# Minibinder substitutions against UPF0102 protein C8N44_12159

A tryptophan in a loop near the C-terminus marks the binding site on UPF0102 protein C8N44_12159, from Rhodobacterales. All structures and binding effects here are predictions, and experiments might show otherwise.

Target: MPFDVMPDAGRQLRGLTSYHAGCAAEDGVAAEYERQGCTVLRRRWRGRAGEIDLIAEKDGALIFVEVKKSRSFAAAAARITTRQVGRIFAAAEEYAFAGPRGSLTDFRVDLALVDAHGSVELRENAFAWM

Starting binder: SELLDILENDPDAREHVERLAREKARGEIDFEEAFERVGNLAARLVFREGIPPVSRDVLREFVEEEVRKAAQ

The two are predicted to dock like this:
Amino acid sequence: MPFDVMPDAGRQLRGLTSYHAGCAAEDGVAAEYERQGCTVLRRRWRGRAGEIDLIAEKDGALIFVEVKKSRSFAAAAARITTRQVGRIFAAAEEYAFAGPRGSLTDFRVDLALVDAHGSVELRENAFAWM
Amino acid sequence: SELLDILENDPDAREHVERLAREKARGEIDFEEAFERVGNLAARLVFREGIPPVSRDVLREFVEEEVRKAAQ
């Protein structure tokens, strides 16, 4: 069920609502990527062009994630700007190109939307399909 | 379009596209994975170089042709 935020059975969901101190949205997103079989490599990684909220990998491909939280998924999505996306891609290139495959490194940029209730919607390759 | 022109002709972009098409032709990845990875490259060009995007359908047709060429 790719559209559901489905935690591991019984694992720590009860504690997430008390985890309010500024990083709950990013923790929820990281958990969702882990549930989908990804390995989280970095959180709040700072490159020269900007900060990337989450870096994950799966099957040899890097996934760079921008997390946006608002009252609804639509409101969160509306906060994205072209300039911000450009900075995210520049920082992603910096990280990816420092790796063993250089400029041939496969990576994607995802948008993770978080609503007021902490529900997560992942939009994989959010900027590839326009 | 300018984006497709770059994907066809820029040495780095061309090498990336051809590698993915050959990986698909050899059965190492499926078409959807090849299509998504070319889409990632295309998005990078759009946002980093300011090149206008193309539709999903146009990009799919491009990747289908590249895979077809690699299978020959």

The binder initially meets that tryptophan, Trp129, with helices 3 and 4, while helix 2 lies against the target loop carrying Leu104 and Asp106. Each step makes substitutions in the reference, the best binder so far, and is compared with it.

1. R56K shortens a helix 4 arginine that rests on target Trp129. The variant's predicted affinity comes out about even with the reference, which stays. Lysine rests on the same ring, suggesting that either long, positive side chain serves.

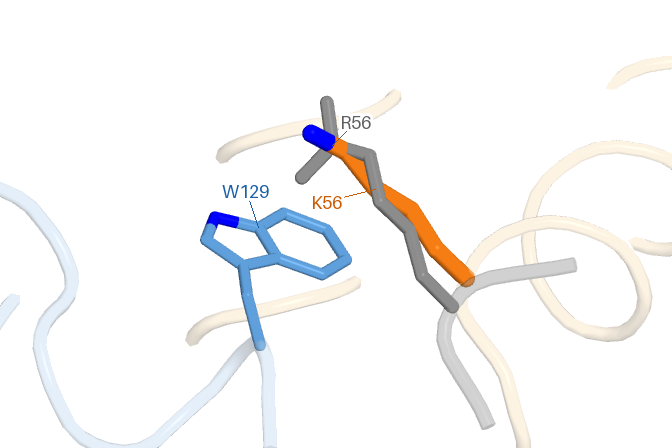
R56K beside target Trp129, with the old side chain gray, the new one orange and the target blue. Only one of the repeated predictions is pictured each time, with dashes for its possible hydrogen bonds; the discussion ignores those that don't recur across predictions.

2. F47R replaces a helix 3 phenylalanine lying against target Thr82, Val85, Phe89, Phe127 and Met130. The prediction is a probable improvement, and the variant becomes the reference. Arginine keeps only Phe89, while binder Arg37 gains a hydrogen bond to the target's Asp59 backbone and binder Arg44 loses its salt bridge to target Glu93. Letting go of the hydrophobic patch may allow the helix to settle better elsewhere.

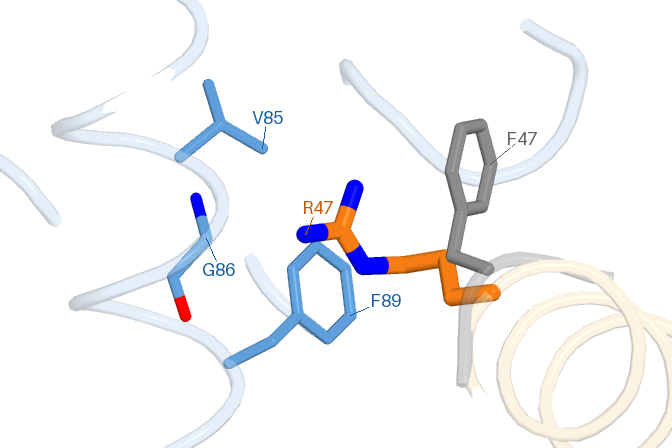
F47R with target Val85, Gly86 and Phe89.

3. H16T, R44V and R47F change a helix 2 histidine hydrogen-bonded to target Leu104 and Asp106, and helix 3 arginines touching target Phe107 and Phe89, respectively. The variant is expected to be far less able to bind and is dropped. It cannot be placed reliably on the target. Short, branched threonine and valine may fail to reach the old partners, though no substitution is isolated.

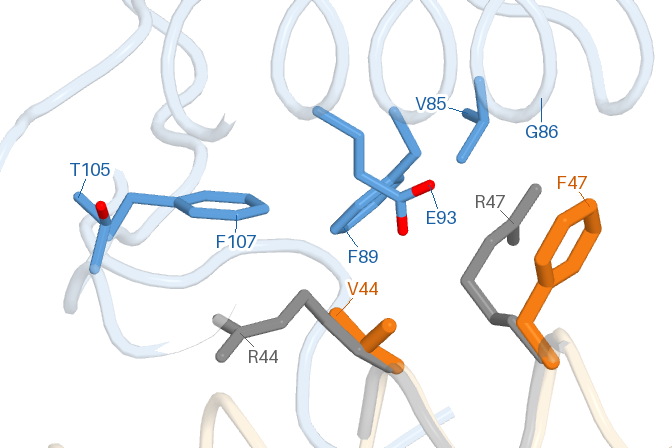
R47F and R44V overlaid on the reference pose, near target Phe89, Glu93 and Phe107.

4. E23R, E36L and A43F alter a helix 2 glutamate with no steady partner, a helix 3 glutamate hydrogen-bonded to target Asn125, and a helix 3 alanine against target Ala128. According to the prediction, the binder becomes much worse at holding the target, so the reference stands. No dependable complex emerges, leaving no contacts to explain the loss.

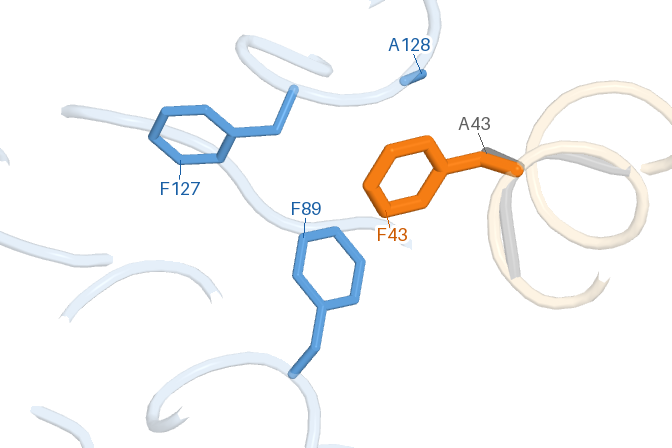
A43F overlaid on the reference pose, near target Phe89, Phe127 and Ala128.

5. E8R and E23M replace noncontacting glutamates in helices 1 and 2, while A43F enlarges the alanine beside target Ala128. The model estimates diminished binding, and none is kept. The new ring touches target Phe89, Phe127, Ala128 and Trp129, and the other two residues find no partner. These added contacts do not explain the decline.

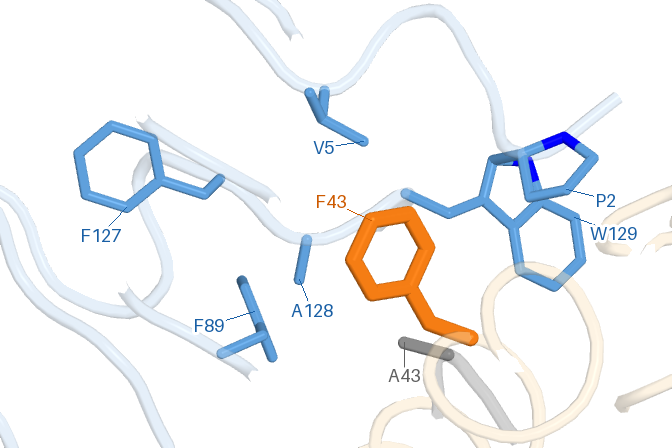
A43F with target Phe89, Phe127, Ala128 and Trp129.

6. H16F and R19T replace two helix 2 residues that each engage the target's Leu104 backbone and Asp106, and R44N shortens the arginine on target Phe107. Predicted affinity falls far behind the reference, which is retained. The variant has no trustworthy placement, plausibly because several polar links to the loop disappear together.

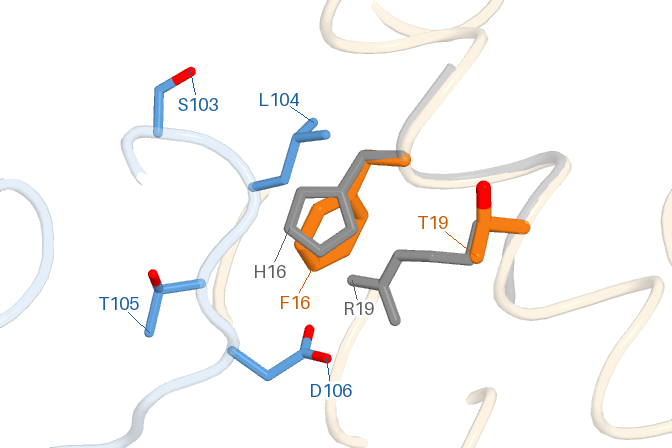
H16F and R19T overlaid on the reference pose, beside target Ser103 through Asp106.

7. E15W, F35E and A43Y change a helix 2 glutamate against target Leu104, a helix 3 phenylalanine now without steady target contact, and the alanine on target Ala128. The computed result is a probable impairment, and the set is discarded. The binding arrangement is uncertain, so the cause remains open.

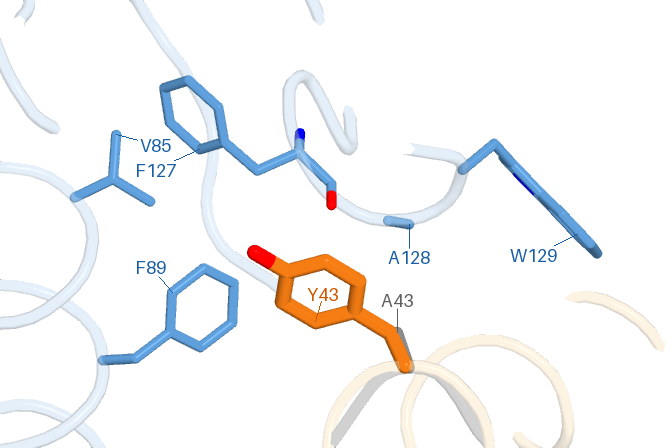
A43Y overlaid on the reference pose, near target Phe89, Ala128 and Trp129.

8. D30S and V38I alter noncontacting residues in a loop and helix 3, while R47F replaces the arginine on target Phe89. The variant is predicted to be less able to bind and is set aside. Phenylalanine regains most of its hydrophobic patch, but binder Arg37 loses its bond to the target's Asp59 backbone. This mirrors step 2, making position 47 the likely, though not isolated, cause.

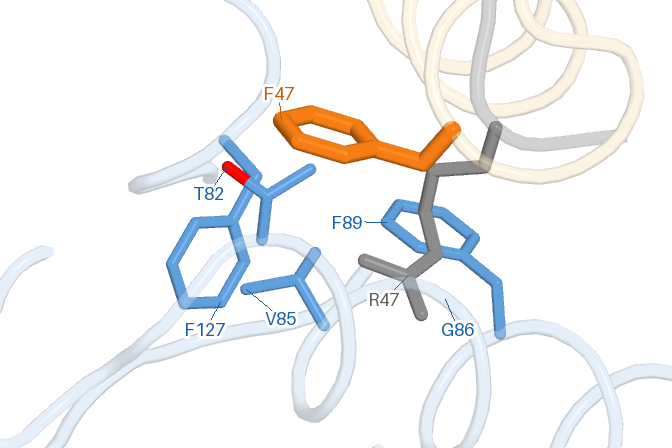
R47F with target Thr82, Val85, Phe89 and Phe127.

9. K69E reverses a helix 4 charge that has no steady target partner. By the prediction, the binder holds the target about as well as before, and the reference is unchanged. The glutamate also stays clear of the target, which probably explains this, although a salt bridge appears between binder Glu23 and target Arg101.

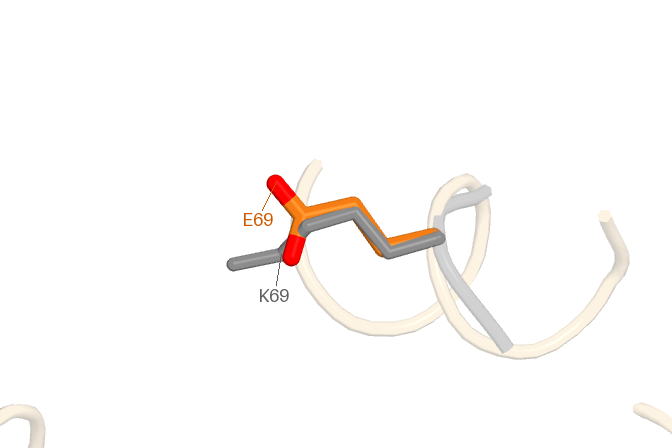
K69E, with no target residue near enough to draw.

10. A13V and E23R change helix 2 residues lacking steady contacts, and R56K swaps the arginine on target Trp129. The model estimates boosted binding, and all three enter the reference. Valine grazes target Leu104, the new arginine hydrogen-bonds to the target's Asp59 backbone, and lysine stays on the tryptophan. Binder Leu41 and Arg44 pick up target Leu104 and the Thr105 backbone, respectively, while binder Arg19 loses its bonds to that loop. A positive charge near acidic Asp59 may help, but the credit belongs to the set.

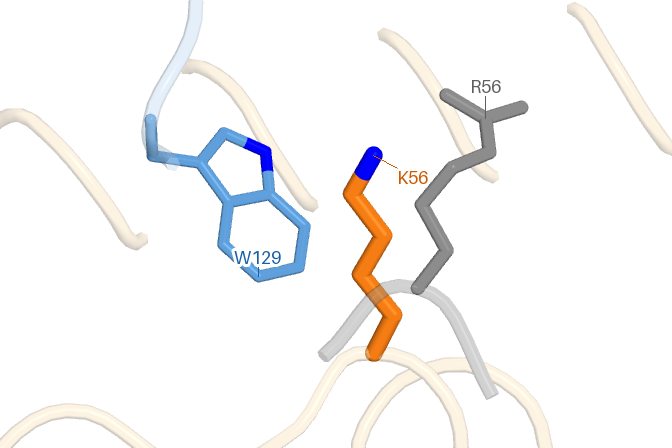
R56K next to target Trp129.

11. R37L, R47M and R48A remove helix 3 arginines: the first bonds to the target's Asp59 backbone and Asp106, the second now has no steady partner, and the third pairs with target Glu93. Computed affinity comes out far behind, so the arginines stay. No reliable complex is found, probably because nonpolar side chains cannot replace the salt bridges.

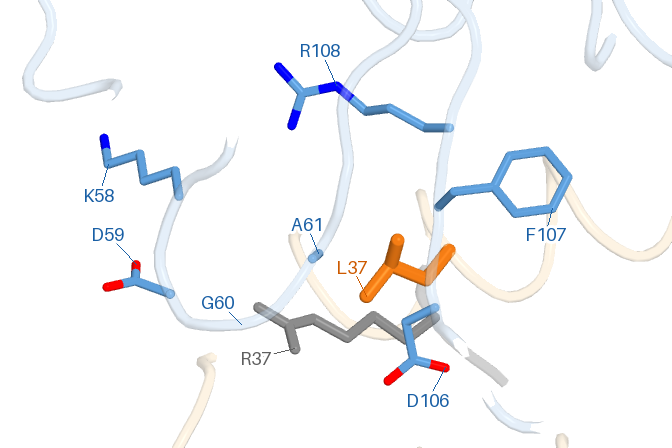
R37L with target Asp59, Ala61 and Asp106.

12. V13A and L41M change two residues touching target Leu104, the first only lightly, and R47V replaces the unpartnered arginine. A large impairment is predicted, and the reference holds. Both Leu104 contacts vanish, valine settles on target Val85 and Phe89, and the binder shifts, breaking its His16 hydrogen bonds. As in step 8, a hydrophobic residue at 47 may draw the binder away from its polar contacts.

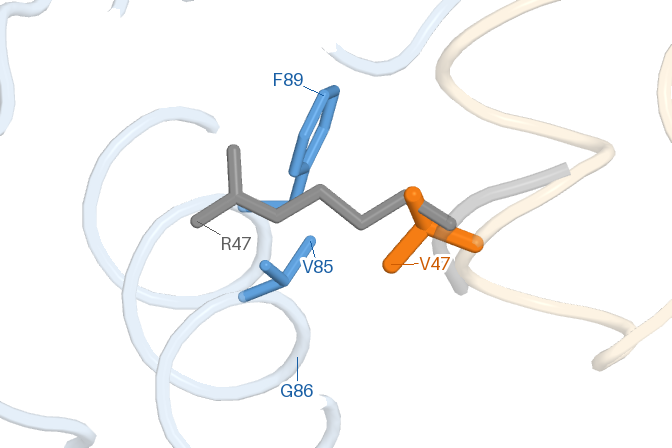
R47V with target Val85, Gly86 and Phe89.

13. R44E reverses the charge of the arginine that lies on target Phe107 and bonds to the target's Thr105 backbone. The variant is expected to be far less able to bind and is not kept. Its position on the target is unresolved. Glutamate cannot donate that hydrogen bond and may be repelled by nearby target Glu93.

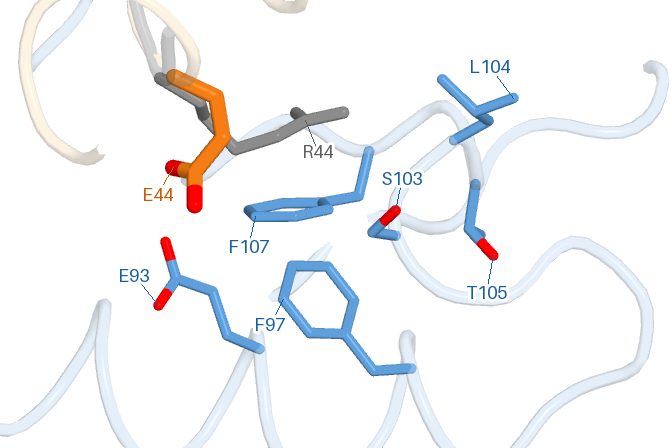
R44E overlaid on the reference pose, near target Glu93, Thr105 and Phe107.

14. L3I, E36L and A43F alter a noncontacting helix 1 leucine, the glutamate against target Asn125, and the alanine now brushing target Trp129. According to the prediction, the binder holds the target better, and all three are carried forward. Isoleucine makes no steady contact, leucine keeps Asn125, phenylalanine rests on Trp129, and binder Arg44 adds a bond to the target's Ser103 backbone. Aromatic packing may help, but E36L and A43F also appear in step 4, so any benefit seems to depend on the surrounding sequence.

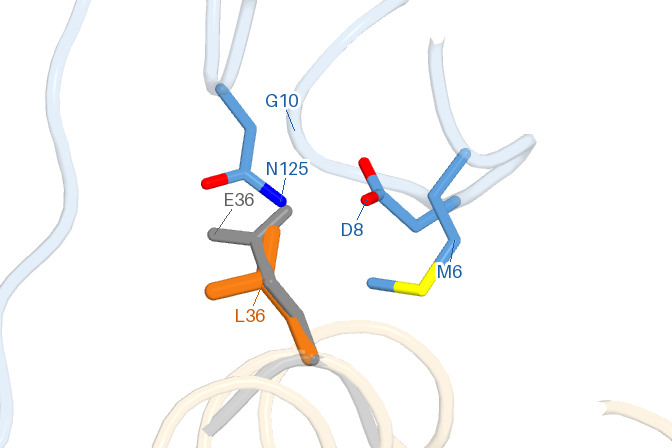
E36L with target Met6, Asp8, Gly10 and Asn125.

15. L20H replaces a helix 2 leucine that only skims target Asp106. The model estimates sharply diminished binding, so leucine stays. Histidine hydrogen-bonds to Asp106 and the binder shifts. Its Arg23 and Arg37 form salt bridges with target Asp59, but the former loses its backbone bond there and the latter leaves target Ala61. The new polar pairs apparently come at the cost of a better fit.

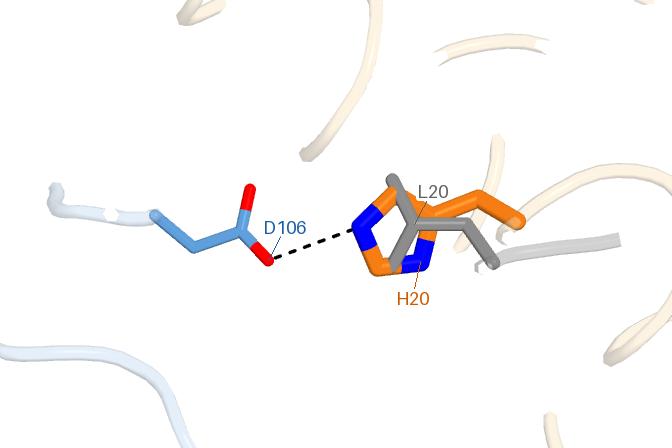
L20H beside target Asp106.

16. L36F, R44K and P53V change the leucine on target Asn125, the arginine engaging target Ser103, Thr105 and Phe107, and a noncontacting loop proline. Predicted affinity ends up far behind the reference, which remains. No convincing placement is found. Lysine keeps the charge but may be unable to bridge two backbone carbonyls as arginine does, although the other substitutions could contribute.

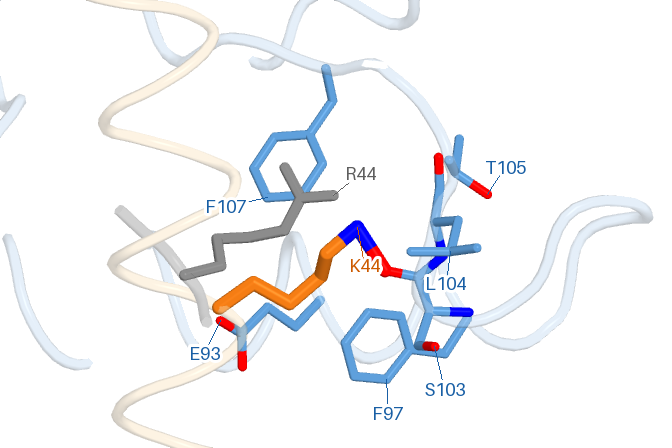
R44K with target Ser103, Thr105 and Phe107.

The best design is the step 14 variant, predicted to bind far better than the start. It carries L3I, A13V, E23R, E36L, A43F, F47R and R56K.

Final binder: SEILDILENDPDVREHVERLARRKARGEIDFEEAFLRVGNLAFRLVRREGIPPVSKDVLREFVEEEVRKAAQ

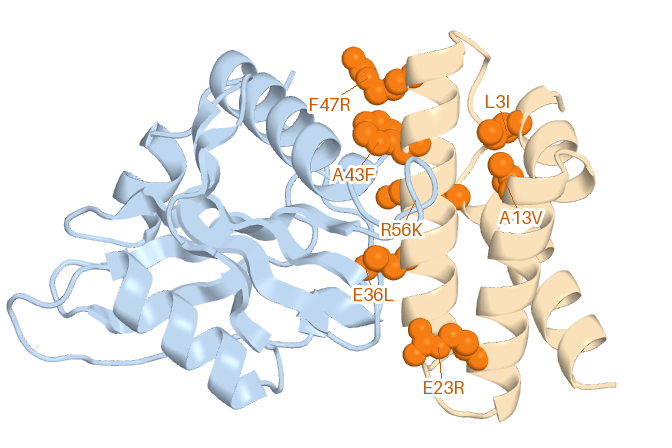
The final complex, with the target pale blue, the binder pale orange and the substituted side chains as orange spheres.

## What the target wants

The predictions favor hydrogen-bond donors aimed at the target's loop backbones and Asp106. Binder His16 engages target Leu104 and Asp106, binder Arg23 and Arg37 reach the target's Asp59 backbone, and Arg37 also pairs with Asp106. Binder Asn40, never varied, bonds to target Phe107 and Asn125. Position 44 appears to need arginine: every variant replacing it fares far worse, though only glutamate is tested alone.

Around this polar center, the favored binder has leucines at 36 and 41 against target Asn125 and Leu104. It covers target Trp129 with lysine or arginine at 56 and, in a suitable background, phenylalanine at 43.

The predictions disfavor hydrophobic residues at binder position 47, histidine at 20, and stripping helix 3 of its arginines. Extra contacts, particularly around target Phe89, do not by themselves improve modelled binding.